Interviewer: The target is a DUF1636 family protein from Roseibium: MPVYLHLCSTCDAGRSQEDLMLMQRTFAQARLPRPVTVLTQPCMNVCSEPVTLSLQGQGLATCIFSGVQVEKDIDDLVATVRCWVEAPAGWIDNALACGRLRFCLKARVPALPEAR

The starting nanobody, numbered sequentially, is: QVQLQESGGGLVQAGGSLRLSCAASGNISSFDAVGWYRQAPGKERELVASIFSDGGTRYADSVKGRFTISRDNAKNTVYLQMNSLKPEDTAVYYCAAIDLAKSNGFVVDDSDYNYWGQGTQVTVSS

This is the structural model for those sequences.
Amino acid sequence: MPVYLHLCSTCDAGRSQEDLMLMQRTFAQARLPRPVTVLTQPCMNVCSEPVTLSLQGQGLATCIFSGVQVEKDIDDLVATVRCWVEAPAGWIDNALACGRLRFCLKARVPALPEAR
Amino acid sequence: QVQLQESGGGLVQAGGSLRLSCAASGNISSFDAVGWYRQAPGKERELVASIFSDGGTRYADSVKGRFTISRDNAKNTVYLQMNSLKPEDTAVYYCAAIDLAKSNGFVVDDSDYNYWGQGTQVTVSS
Repeated sequence: MPVYLHLCSTCDAGRSQEDLMLMQRTFAQARLPRPVTVLTQPCMNVCSEPVTLSLQGQGLATCIFSGVQVEKDIDDLVATVRCWVEAPAGWIDNALACGRLRFCLKARVPALPEAR
Repeated sequence: QVQLQESGGGLVQAGGSLRLSCAASGNISSFDAVGWYRQAPGKERELVASIFSDGGTRYADSVKGRFTISRDNAKNTVYLQMNSLKPEDTAVYYCAAIDLAKSNGFVVDDSDYNYWGQGTQVTVSS
């Protein structure tokens, strides 16, 4: 099942296409346990410190990051997504591998409980 | 035990400059992040600027282009250069740090910082 990275298109409109293309290229070549789809999304109301992005996937916690410098942080972003998909229910407890993204998390919502 | 001591606060006219210093009793290069927070009367404490172990920096929107955070590892000190000061910059300014040995989770807000200074008052008159 794929997971989704949403890049805010309104927070840094002059840079958003360059950032999107870099993320799409990088994640297409990353060897992650799940396919990653990178999309743009209109304002997520956490744009006080651009760039804002969110991580969303079935069975995984939803995370919102801001203050990400996509080009400079691209390796930390890949490491963060790896930690996220590998963590139980997408809840990263040990974020040391996330590098600078350790300081960029703005909100985190637990994964929905699985219906039985 | 690490102690942080701020200095450099005071009264300054609008448009003026101040340089705050945060001296650490421990090795400042061992901190994952060092930051400046401020709190005005009746308001919540807010992040002003941070400097990370890799040299990266982060600023609140309200101070971008006016304030600069820097680190001198040899002097074990972090600085906040504040230019073009405005009356709304009036607050108590706190130095805070995160020790890598004490935390490995995300740093979301000021409650995640392990060490805090006593604060230094900055007052900007119009």

How does it sit?

Designer: All structures and outcomes here are computed, not measured. The binder's CDR3 lies along a helical patch, setting Phe106 among the target's Phe65, Ile92, Ala95, Cys98, Leu101, Arg102 and Leu105. The binder's Asp32, Ala33, Phe52 and Val107 surround target Phe103. Each replacement is judged against the template, the best design so far.

Interviewer: Does the S103Y design bind more or less avidly?

Designer: About equally, by prediction. This CDR3 residue hydrogen-bonds to target Arg102 through its backbone, which serine and tyrosine do alike. The template stays.

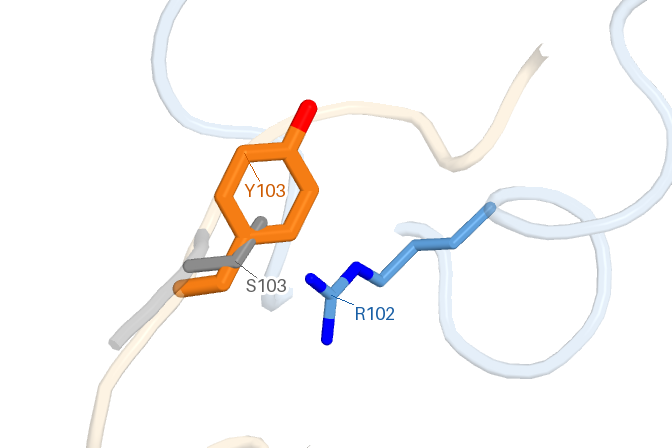
S103Y beside target Arg102, with the old side chain gray, the new one orange and target residues blue. Throughout, dashed lines are the polar contacts of just the one model drawn; the discussion ignores those that don't recur across predictions.

Interviewer: Would F106Y be a step backward?

Designer: Yes, predicted binding worsens. No reliable pose emerges, so I can only infer that the added hydroxyl suits phenylalanine's largely hydrophobic pocket poorly.

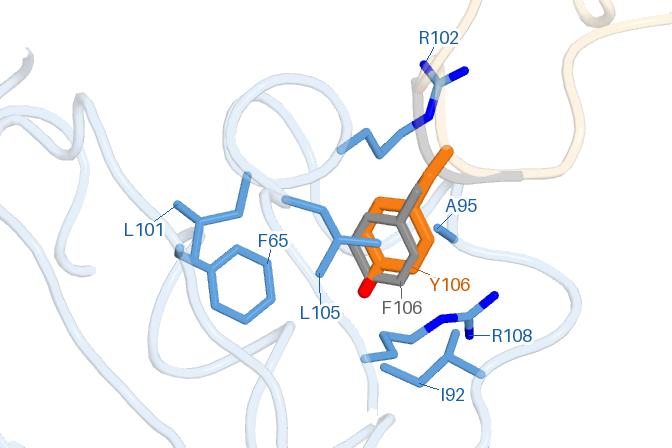
F106Y among target residues including Phe65, Ile92 and Leu105.

Interviewer: True or false: G56D strengthens binding.

Designer: True, predicted binding improves. The CDR2 glycine has no lasting contact, whereas aspartate hydrogen-bonds to target Gln69 and forms salt bridges with Lys72 and Arg100, matching their positive charge. Binder Ser103 also gains a hydrogen bond to target Arg102. This becomes the template.

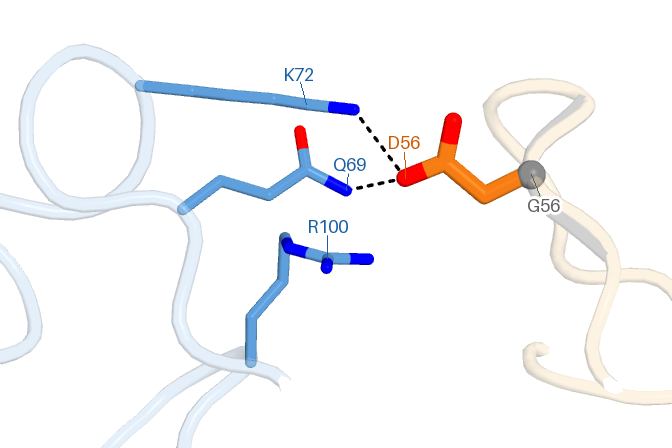
G56D with target Gln69, Lys72 and Arg100, the old binder overlaid on the new pose.

Interviewer: Would F106V strengthen the grip?

Designer: No, the modelled grip weakens greatly. The pose is uncertain, but valine is probably too short to fill the space the ring occupies.

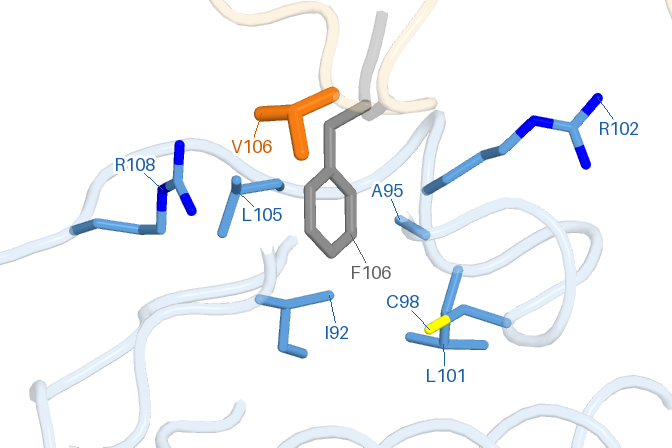
F106V among target residues including Ile92, Ala95 and Leu101.

Interviewer: How does G105K affect the bound state?

Designer: It is predicted to stabilise it. Lysine keeps this CDR3 position's backbone bond to target Arg102 and reaches target Asp93, adding a salt bridge and a hydrogen bond to its backbone. Binder Asp54 now rests against target Lys72, while Ser103 loses its recently gained bond. G105K joins the template.

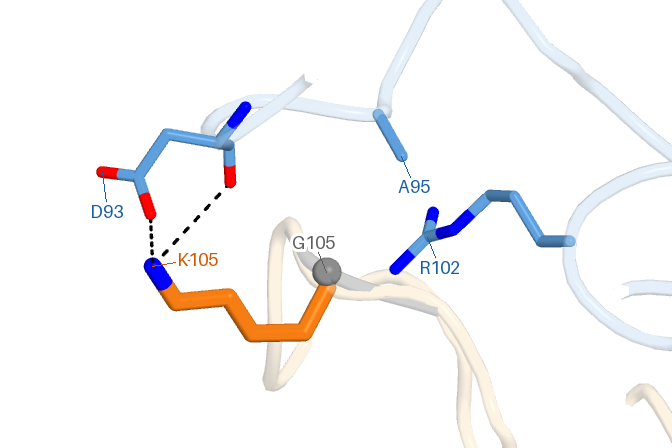
G105K with target Asp93, Ala95 and Arg102.

Interviewer: Does N104Y+F106W+V107F bind more or less avidly?

Designer: Far less avidly, by prediction. In the template, binder Asn104 touches target Asn94 and Leu96, Phe106 fills the pocket, and Val107 meets target Phe103. Three larger side chains may crowd this stretch, but no dependable pose emerges, and no single replacement can be blamed.

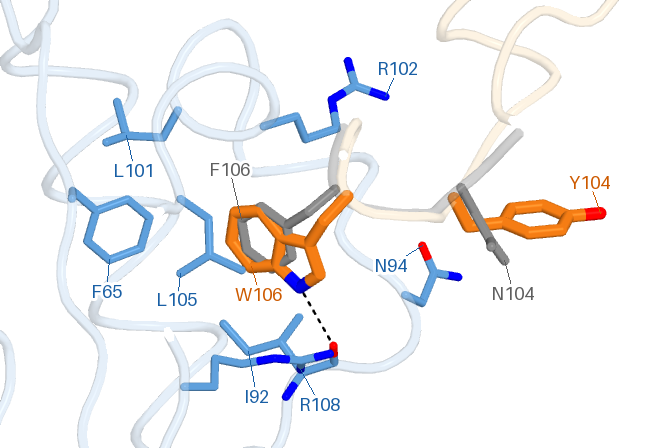
F106W and N104Y with target residues including Phe65, Asn94 and Arg102.

Interviewer: Would F31L be a step backward?

Designer: No, the prediction is more like standing still. Neither side chain at this CDR1 position touches the target consistently. Binder Asp54 loses its packing against target Lys72, at no evident cost. The template is unchanged.

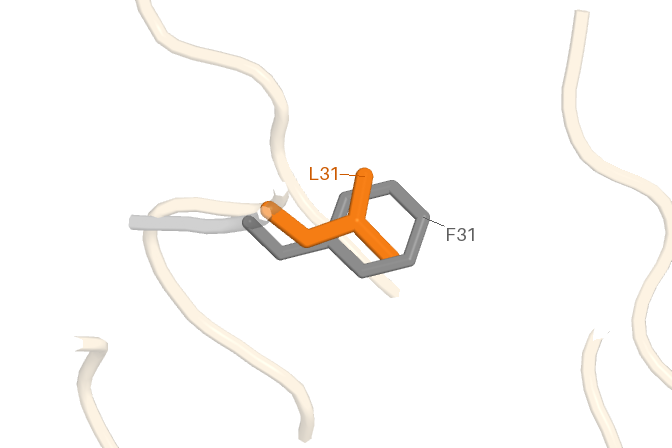
F31L, with no target residue close enough to draw.

Interviewer: True or false: D32T strengthens binding.

Designer: False; computed binding gets weaker. Both CDR1 residues lie against target Phe103, though binder Asp54 again loses its packing. Aspartate forms a salt bridge with target Arg102 in the starting design, so its charge may help even in this template, which lacks that bridge.

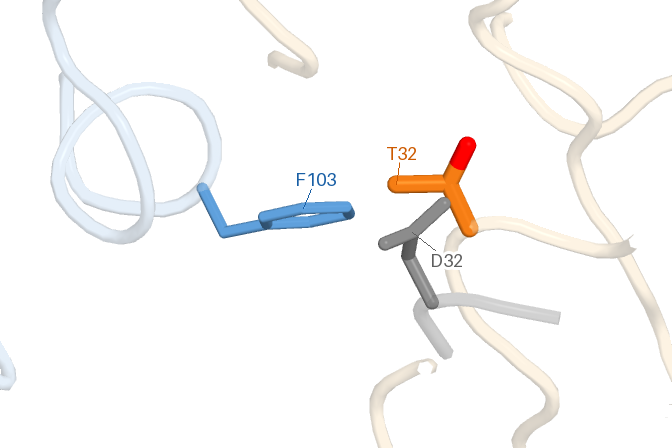
D32T beside target Phe103.

Interviewer: Would L100V strengthen the grip?

Designer: No, the expected grip is much weaker. In the template, this CDR3 leucine lies against target Arg102 and Phe103, while valine only grazes Leu96 and Arg102. Binder Asp32 regains its salt bridge, but that apparently cannot replace leucine's reach.

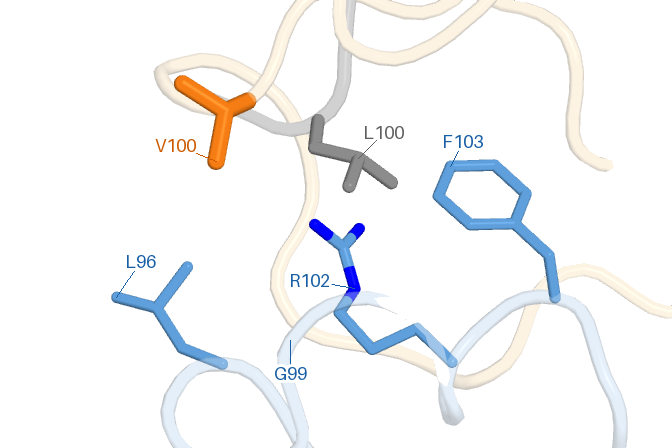
L100V with target Leu96, Gly99, Arg102 and Phe103.

Interviewer: What does F31L+A101S+K102L do to the bound state?

Designer: It is stabilised in the prediction, and all three replacements enter the template. None of these positions, one in CDR1 and two in CDR3, holds a steady target contact before or after, so contacts don't explain the gain. F31L alone changes little, but the other two are never separated.

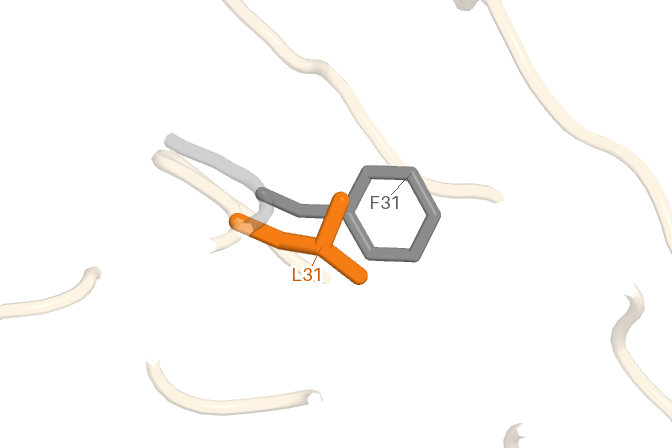
F31L, with no target residue near enough to show.

Interviewer: Does F106I bind more or less avidly?

Designer: Less avidly, by prediction. Isoleucine keeps target Ile92, Ala95, Arg102 and Leu105 but misses Phe65, Cys98 and Leu101, suggesting that hydrophobicity alone is insufficient. Binder Lys105 gains packing against target Asp93, but the binder's Ile98 leaves target Phe103 and its Leu100 loses a backbone bond to Arg102.

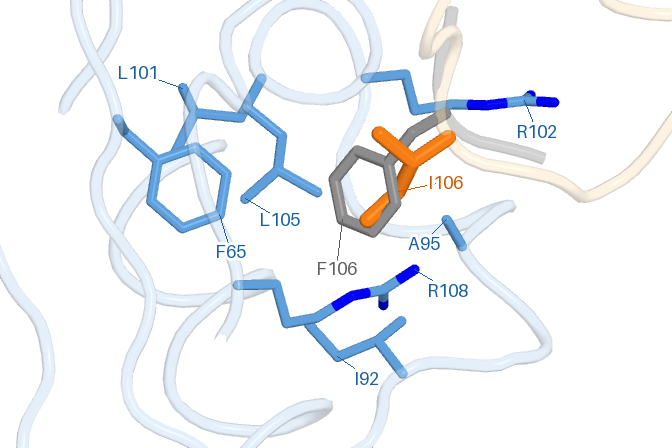
F106I among target residues including Phe65, Ile92 and Leu101.

Interviewer: Would D56A be a step backward?

Designer: Yes, modelled binding worsens. Alanine just brushes target Gln69, giving up the hydrogen bond and both salt bridges.

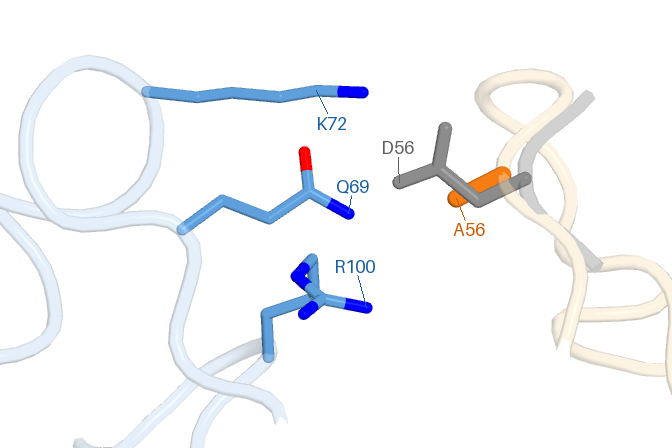
D56A with target Gln69, Lys72 and Arg100.

Interviewer: True or false: D32F strengthens binding.

Designer: False; predicted binding gets far weaker. The ring still meets target Phe103, but binder Leu100 loses both its packing and its backbone bond with target Arg102. Like threonine, phenylalanine removes the charge, and its bulk may also disturb CDR3.

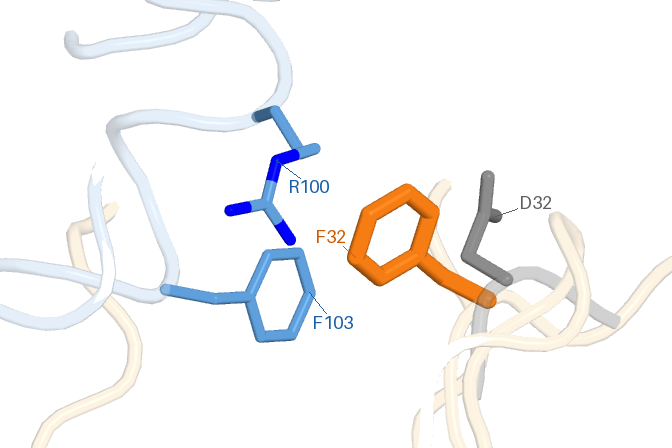
D32F with target Arg100 and Phe103.

Interviewer: Would F106L strengthen the grip?

Designer: No, it weakens the computed grip. Leucine retains only target Ile92, Ala95 and Arg102, and binder Leu100 loses its backbone bond. The pocket seems to prefer a flat, nonpolar ring.

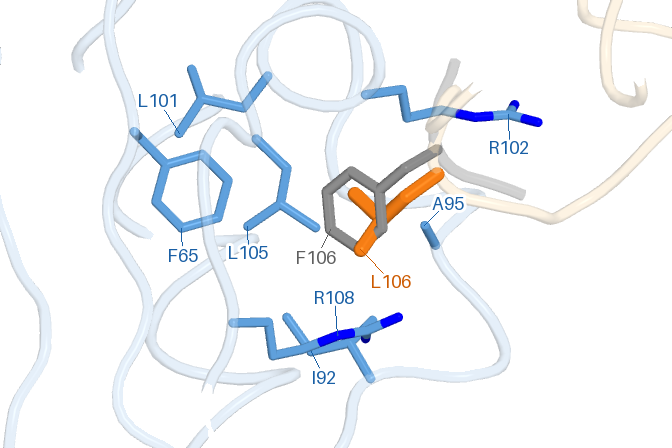
F106L among target residues including Ile92, Ala95 and Arg102.

Interviewer: How would you characterise the impact of A33L+F52W+L100A on the bound state?

Designer: It is strongly destabilised in the model. The enlarged residues in CDR1 and CDR2 still touch target Phe103, but Ala100 leaves it and scarcely reaches Arg102. The binder's Asp32 and Arg58 also lose their contacts with target Phe103. Shortening Leu100 is a plausible cause, given L100V, though this design doesn't isolate it.

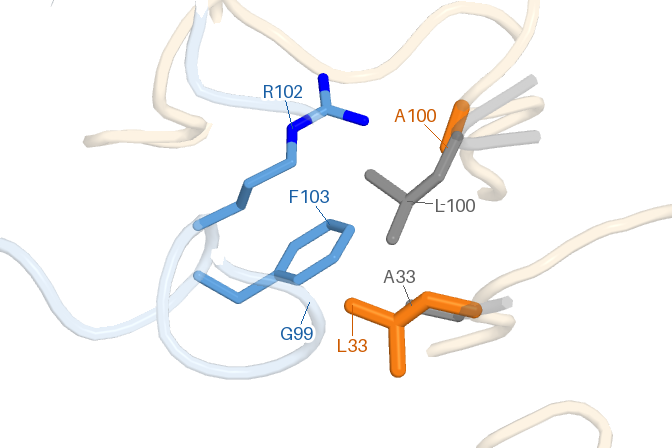
L100A and A33L with target Gly99, Arg102 and Phe103.

Interviewer: Does V107T bind more or less avidly?

Designer: Much less avidly, by prediction. Threonine keeps valine's backbone bond to target Arg102 and its packing against Phe103, and even adds a hydrogen bond to the Arg102 backbone. However, binder Leu100 loses its own bond to Arg102. A hydroxyl may be costly in this nonpolar cluster, though the contacts hardly explain so large a loss.

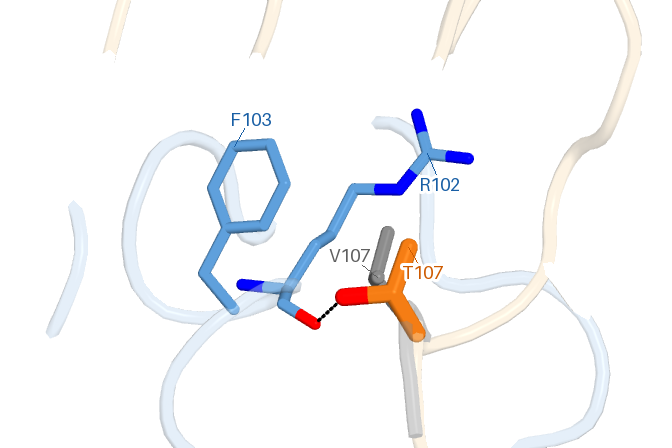
V107T with target Arg102 and Phe103.

Interviewer: Would D56Q be a step backward?

Designer: Yes, expected binding worsens. Glutamine hydrogen-bonds to target Gln69 and Arg100 and packs against Gln69, but forms no salt bridges. Together with the glycine and alanine results, that suggests the negative charge matters.

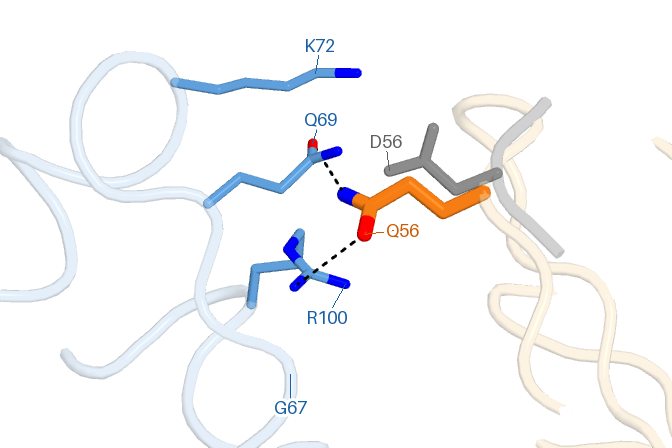
D56Q with target Gly67, Gln69, Lys72 and Arg100.

Interviewer: Which design is best overall?

Designer: The one carrying F31L+G56D+A101S+K102L+G105K, predicted to bind far better than the start, with a confidently modelled interface: QVQLQESGGGLVQAGGSLRLSCAASGNISSLDAVGWYRQAPGKERELVASIFSDGDTRYADSVKGRFTISRDNAKNTVYLQMNSLKPEDTAVYYCAAIDLSLSNKFVVDDSDYNYWGQGTQVTVSS

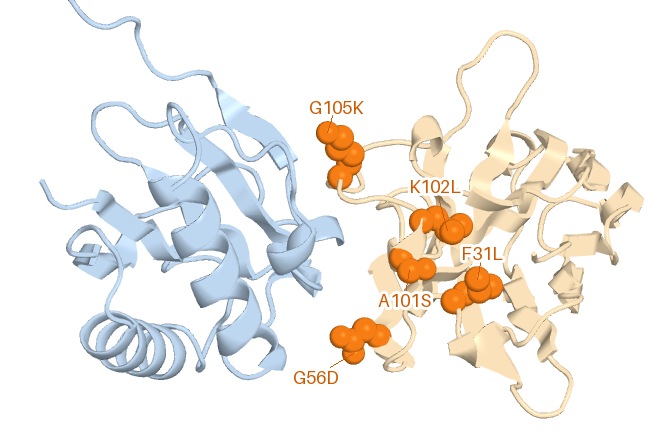
The final complex, with the target pale blue, the binder pale orange and side chains that differ from the start as orange spheres.

Interviewer: What does this target want from a binder?

Designer: The predictions favor a hydrophobic core with matched charges around it. The binder's Phe106 fills the pocket lined by target Phe65, Ile92 and Leu101. Its Leu100 and Val107 supply nonpolar side chains against target Phe103, while CDR3 backbone groups hold target Arg102.

At the edges, they favor aspartate at binder position 56, facing target Lys72 and Arg100, and lysine at 105, facing target Asp93. Aspartate is also preferred at binder position 32, for less certain reasons. Positions 31 and 103 each tolerate the one replacement tried.

They disfavor exchanging the binder's Phe106 for tyrosine or an aliphatic residue, shortening Leu100, making Val107 polar, and neutralising Asp32 or Asp56.